# Mutating a minibinder against a Noviherbaspirillum nucleotidyltransferase family protein

The target was a nucleotidyltransferase family protein from Noviherbaspirillum, possibly just one domain of it.

Target sequence: MALPSTTKAEMLIRADMWRMDCLDVVKNAGLPDWMIVAGFVRNLIWDHLHDRDVYTPLNDVDVAYFDPIDLSADTEQRIESHLRSFRPAIRWQVRNQARMHLRNGHPPYQSSADAISYYPELPTCIGVRLAGNNAVEIIAPHGMEHCWAHTIRPNPKTGYPNSVVRERAKNKRWLDIWPALQIEEENAV

Starting minibinder: QDEDEEERRELIQFFIRNFAKMNKEEAKNEEDFEALLKEYLKNGYFDFDFDEVLDEFRYFFSI

Every structure and every effect on binding described here was computed, not measured in an experiment.

Round 1. The first mutations were L41→H/Y45→W, in the binder's second helix and the loop after it. The starting design had no reliable placement on the target, so neither old residue had contacts to report. The variant was predicted to bind far more tightly and became the running best. W45 lay against target M20, D21 and D24 and made a backbone hydrogen bond to target R14, while H41 found no lasting partner. The broad indole ring plausibly provided an anchor, though neither mutation was tested alone.

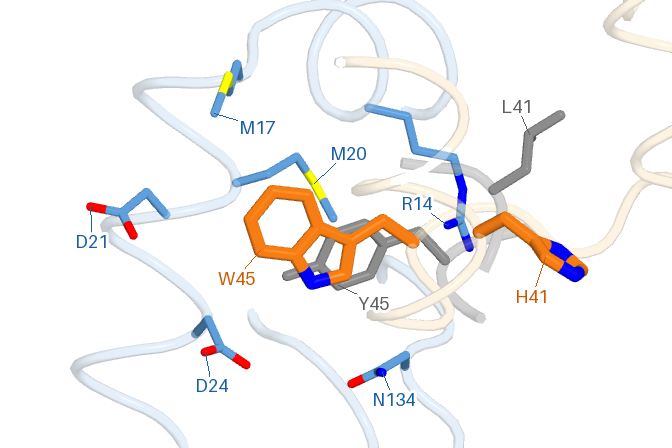
L41→H/Y45→W near target R14, M17, M20, D21, D24 and N134, with old side chains in gray, new ones in orange and target residues in blue. Only one of the repeated predictions is pictured each time, with dashes for its possible hydrogen bonds; the discussion ignores those that don't recur across predictions.

Round 2. E7→L/F14→L altered the binder's first helix. E7 had no persistent contact, whereas F14 nestled among target L3, K8, M11, L12 and H48. The pair ranked far lower, and the complex could no longer be modelled with confidence. Leucine may have underfilled the largely hydrophobic patch around F14, but the lost charge at position 7 could also have been responsible.

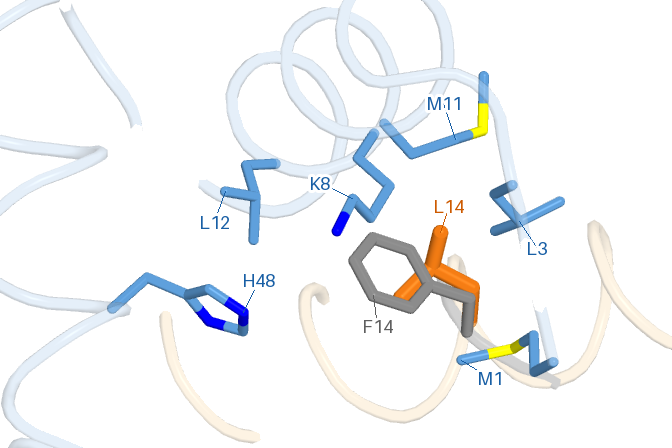
F14→L overlaid on the earlier design's pose, with target M1, L3, K8, M11, L12 and H48.

Round 3. F14→W put a larger aromatic ring on that same patch. This variant was expected to be a much weaker binder. W14 still touched target L3, K8, M11 and L12 and now reached M1, but it lost H48. The site seemed to call for a particular shape, which extra hydrophobic bulk did not supply.

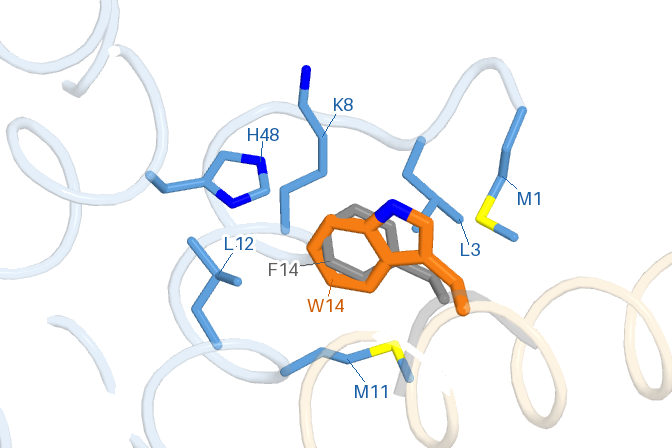
F14→W beside target M1, L3, K8, M11, L12 and H48.

Round 4. F57→L replaced a residue in the binder's third helix that had no regular contact with the target. The calculation favored it, and it was carried forward. L57 also stayed clear of the target, but binder L11 gained packing against target M11. A shift in how the binder's helices sat together might explain this, though the contacts did not establish a cause.

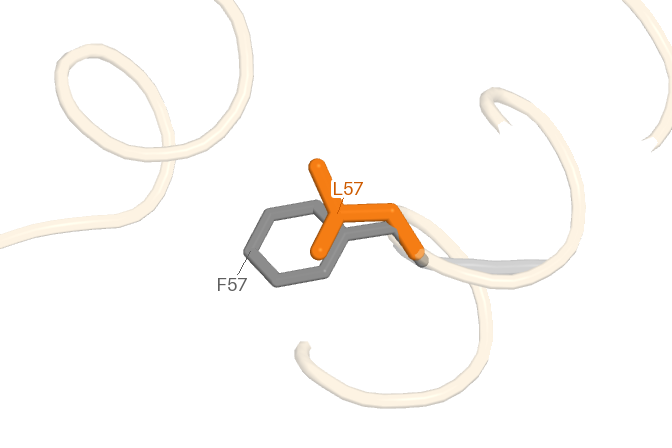
F57→L, with no target residue near enough to be drawn.

Round 5. Next came K21→D/Y40→S. Binder K21 formed a salt bridge with target D51, and binder Y40 rested on target M17 while hydrogen-bonding to the backbone of target R14 and M17. The variant ranked much lower and had no dependable docking position. Either mutation could have done the damage: aspartate would bring a negative charge toward D51, and serine is too short to replace tyrosine's ring and far-reaching hydroxyl.

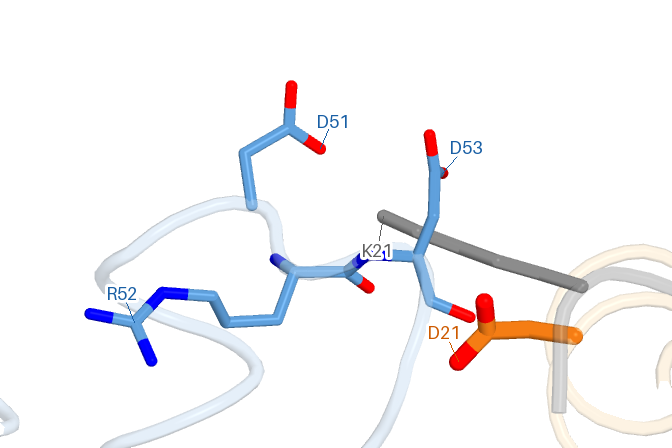
K21→D overlaid on the earlier design's pose, with target D51, R52 and D53.

Round 6. F14→L/Y40→R exchanged two of the binder's aromatics, the one on the patch around target M11 and L12 and the one lying on target M17. The calculation strongly disfavored the pair and gave no trustworthy arrangement of the complex. Arginine has length and hydrogen-bond donors, but it probably made a poor substitute for a ring against methionine. Its effect could not be separated from that of the smaller side chain at position 14.

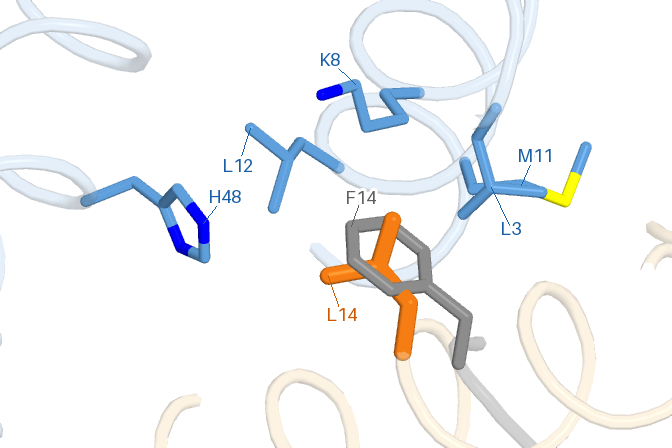
F14→L among target L3, K8, M11, L12 and H48.

Round 7. E7→L was tried alone, removing a binder glutamate with no consistent target partner. The design was predicted to bind far more weakly, and its placement became uncertain. The contacts offered no explanation, although glutamate may have supported the helix or the binder's charge balance. This also meant that round 2 could not be blamed on F14→L alone.

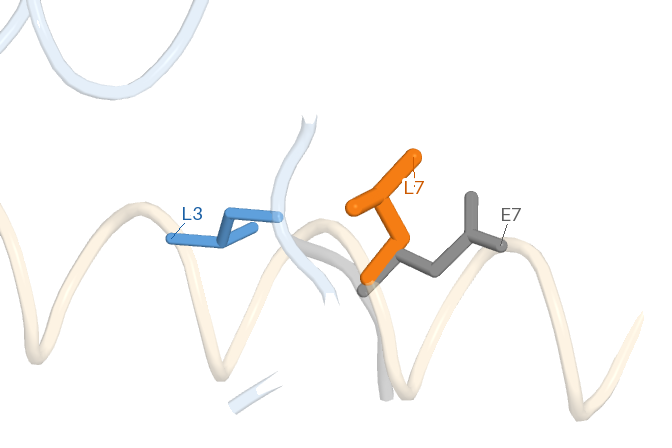
E7→L overlaid on the earlier design's pose, with target L3.

Round 8. R17→F/N18→L made two neighbors in the binder's first helix hydrophobic. R17 had no stable contact, and N18 leaned on target L12. The result ranked far below the running best, without a convincing bound structure. Leucine might look a natural partner for L12, but this spot also lay near target H48, where a polar amide may have fitted better. Losing the charge of R17 could have mattered as well.

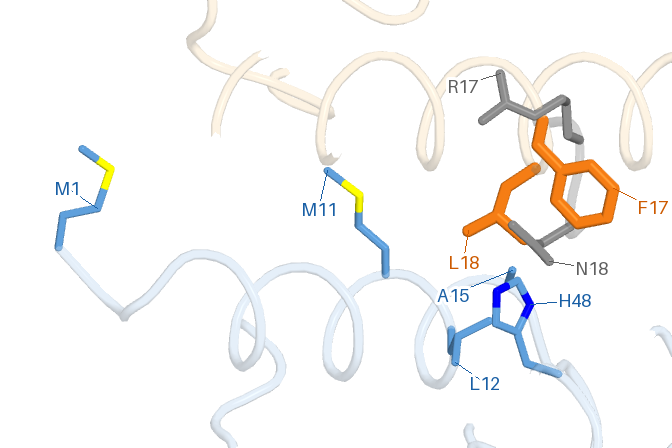
R17→F/N18→L near target M1, M11, L12, A15 and H48.

Round 9. In N43→S/F46→Y, the binder's old asparagine made a backbone hydrogen bond to target N134, and its old phenylalanine only grazed target R14. The variant was expected to be a far weaker binder, with no well-defined position on the target. The contacts did not account for so large a drop, since serine can make the same backbone bond. One or both mutations may have disturbed the loop carrying binder W45.

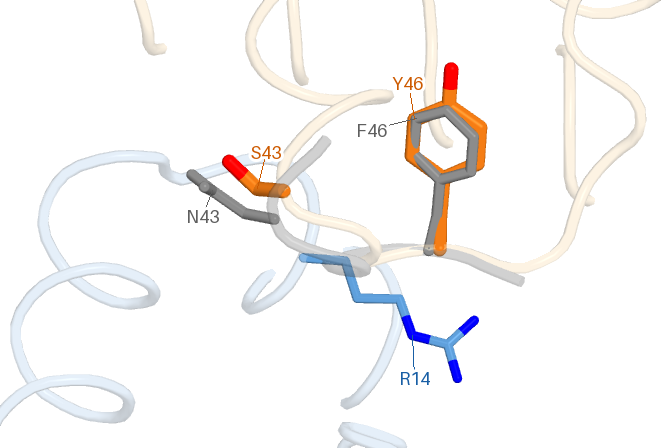
N43→S/F46→Y with target R14.

Round 10. L11→I/F15→Y changed the binder's first helix, where L11 touched target L3, T7 and M11 and F15 covered target R14 and A15. The pair ranked lower. I11 kept the same partners, and Y15 added target M11. Elsewhere, binder K24 gained a salt bridge to target D53, and binder Y40 gained packing and a hydrogen bond with target A15. However, binder M22 lost target L44, and binder N23 lost its hydrogen bonds to the backbone of target A15 and M17. The branched isoleucine or the added hydroxyl may have nudged the interface into a poorer fit.

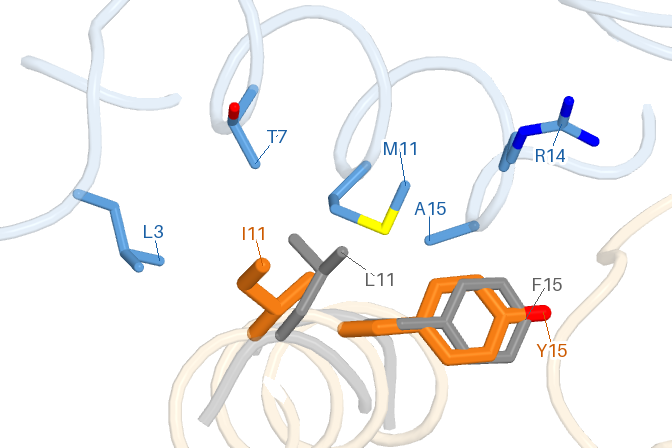
L11→I/F15→Y beside target L3, T7, M11, R14 and A15.

Round 11. L11→A/E34→A trimmed the binder leucine that met target L3, T7 and M11, along with a second-helix glutamate that had no steady partner. This design was predicted to bind more tightly and took over as the running best. A11 touched only target M11, and A34 made no lasting contact. Meanwhile, binder E10 gained target L3 and binder F15 gained target M11. A small residue at position 11 may have let its neighbors settle closer, though either alanine could also have helped by stabilizing its helix.

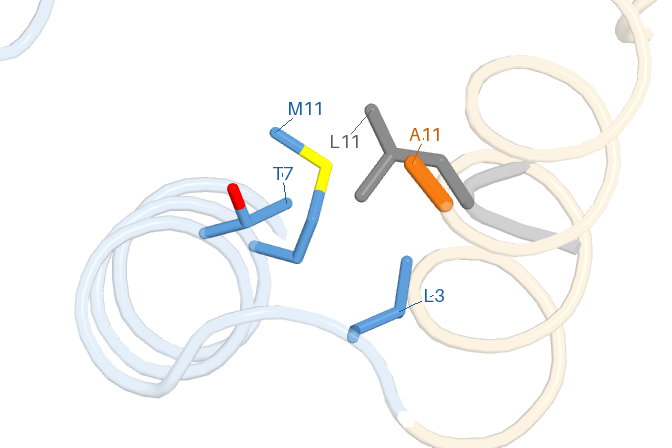
L11→A beside target L3, T7 and M11.

Round 12. F14→W/K21→Q enlarged the binder ring between target L3 and H48 and neutralized the lysine paired with target D51. The combination was heavily disfavored, and the prediction settled on no credible binding mode. Tryptophan had already been costly alone in round 3. Giving up the salt bridge probably did not help, but its share was unknown.

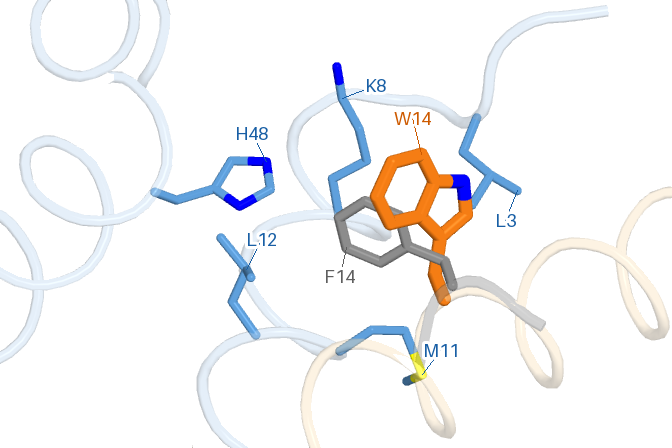
F14→W overlaid on the earlier design's pose, with target L3, K8, M11, L12 and H48.

Round 13. E10→Y/N23→T replaced binder E10, which rested on target L3, and binder N23, a loop residue hydrogen-bonded to the backbone of target A15 and M17. The variant ranked far lower and could not be docked reliably. Threonine lacks the amide that likely made those bonds, and tyrosine may have crowded the target's N-terminal end.

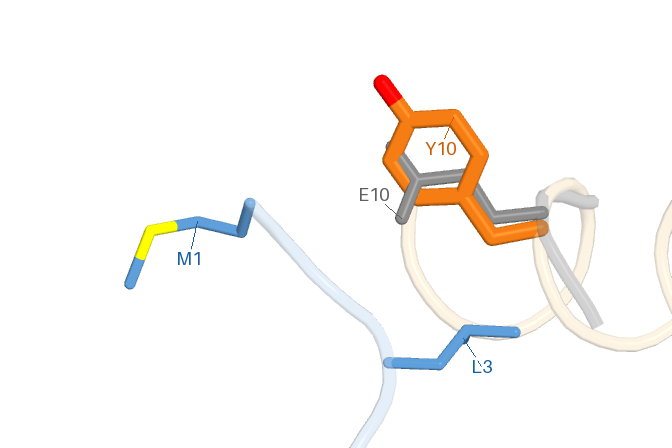
E10→Y overlaid on the earlier design's pose, with target M1 and L3.

Round 14. W45→R/F46→D put charges in place of two loop aromatics. Binder W45 lay on target M20, D21 and D24 with a backbone hydrogen bond to target R14, which binder F46 just brushed. The design was expected to be a much weaker binder. It docked differently, with neither new residue holding on to the target. Arginine might have seemed a match for the two target aspartates, but the result suggested that this loop needed its aromatic surface.

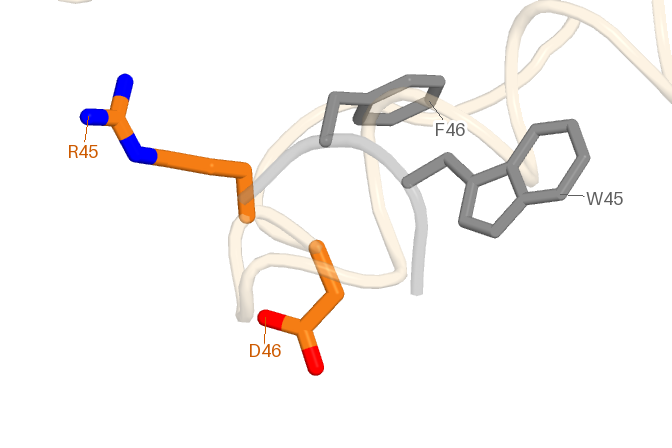
W45→R/F46→D with the earlier binder overlaid on the variant's pose and no target residue near enough to be drawn.

Round 15. M22→I/I63→Q changed binder M22, which touched target L12, A15, D16 and Y55, and the binder's C-terminal residue, which had no regular contact. The calculation favored the pair, and both mutations were kept. I22 retained target A15, D16 and Y55 but lost L12, while Q63 stayed off the interface. Binder N18 gained a hydrogen bond to target H48, and binder K21 now packed against target D51. The shorter isoleucine may have let these neighbors seat better, although a contribution from Q63 could not be excluded.

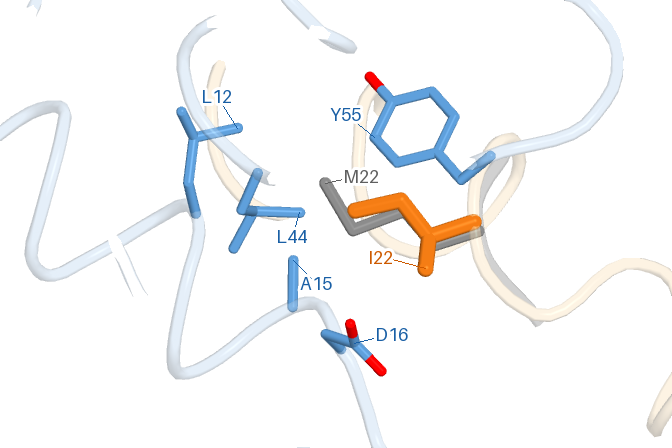
M22→I among target L12, A15, D16, L44 and Y55.

The best design overall came from round 15 and carried L11→A/M22→I/E34→A/L41→H/Y45→W/F57→L/I63→Q. It ranked far above the start and had a confidently predicted interface.

Final minibinder: QDEDEEERREAIQFFIRNFAKINKEEAKNEEDFAALLKEYHKNGWFDFDFDEVLDELRYFFSQ

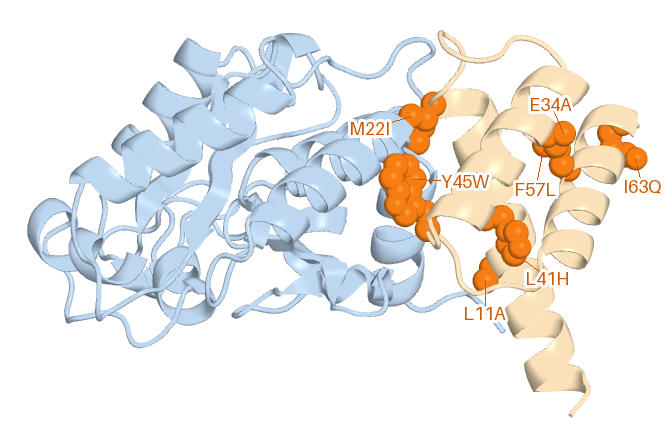
The whole final complex, with the target in pale blue, the binder in pale orange and side chains that differ from the start as orange spheres.

For this target, the predictions favored aromatic anchors of the right size. Binder F14 covered target L3, K8, M11, L12 and H48, with binder F15 next door on target M11, R14 and A15. Binder Y40 combined a ring on target M17 with hydrogen bonds to the target's backbone, and binder W45 spread over target M20, D21 and D24. Compact side chains were favored alongside these: alanine at binder position 11, which ended up against target L3, and isoleucine at 22, against target A15, D16 and Y55.

The favored designs also kept well-matched polar groups. Binder K21 offered a positive charge to target D51, binder N18 hydrogen-bonded to target H48, and binder N23 to the backbone of target A15 and M17. The backbone of binder N43 and G44 held target N134.

The calculations argued against resizing binder F14, trading Y40 or W45 for nonaromatic residues, removing the charge of K21, or altering N18, N23 or the N43 and F46 pair. Most of that evidence came from double mutations, so individual effects remained uncertain. Even positions without steady contacts deserved care: E7→L alone sharply weakened predicted binding, while F57→L alone strengthened it.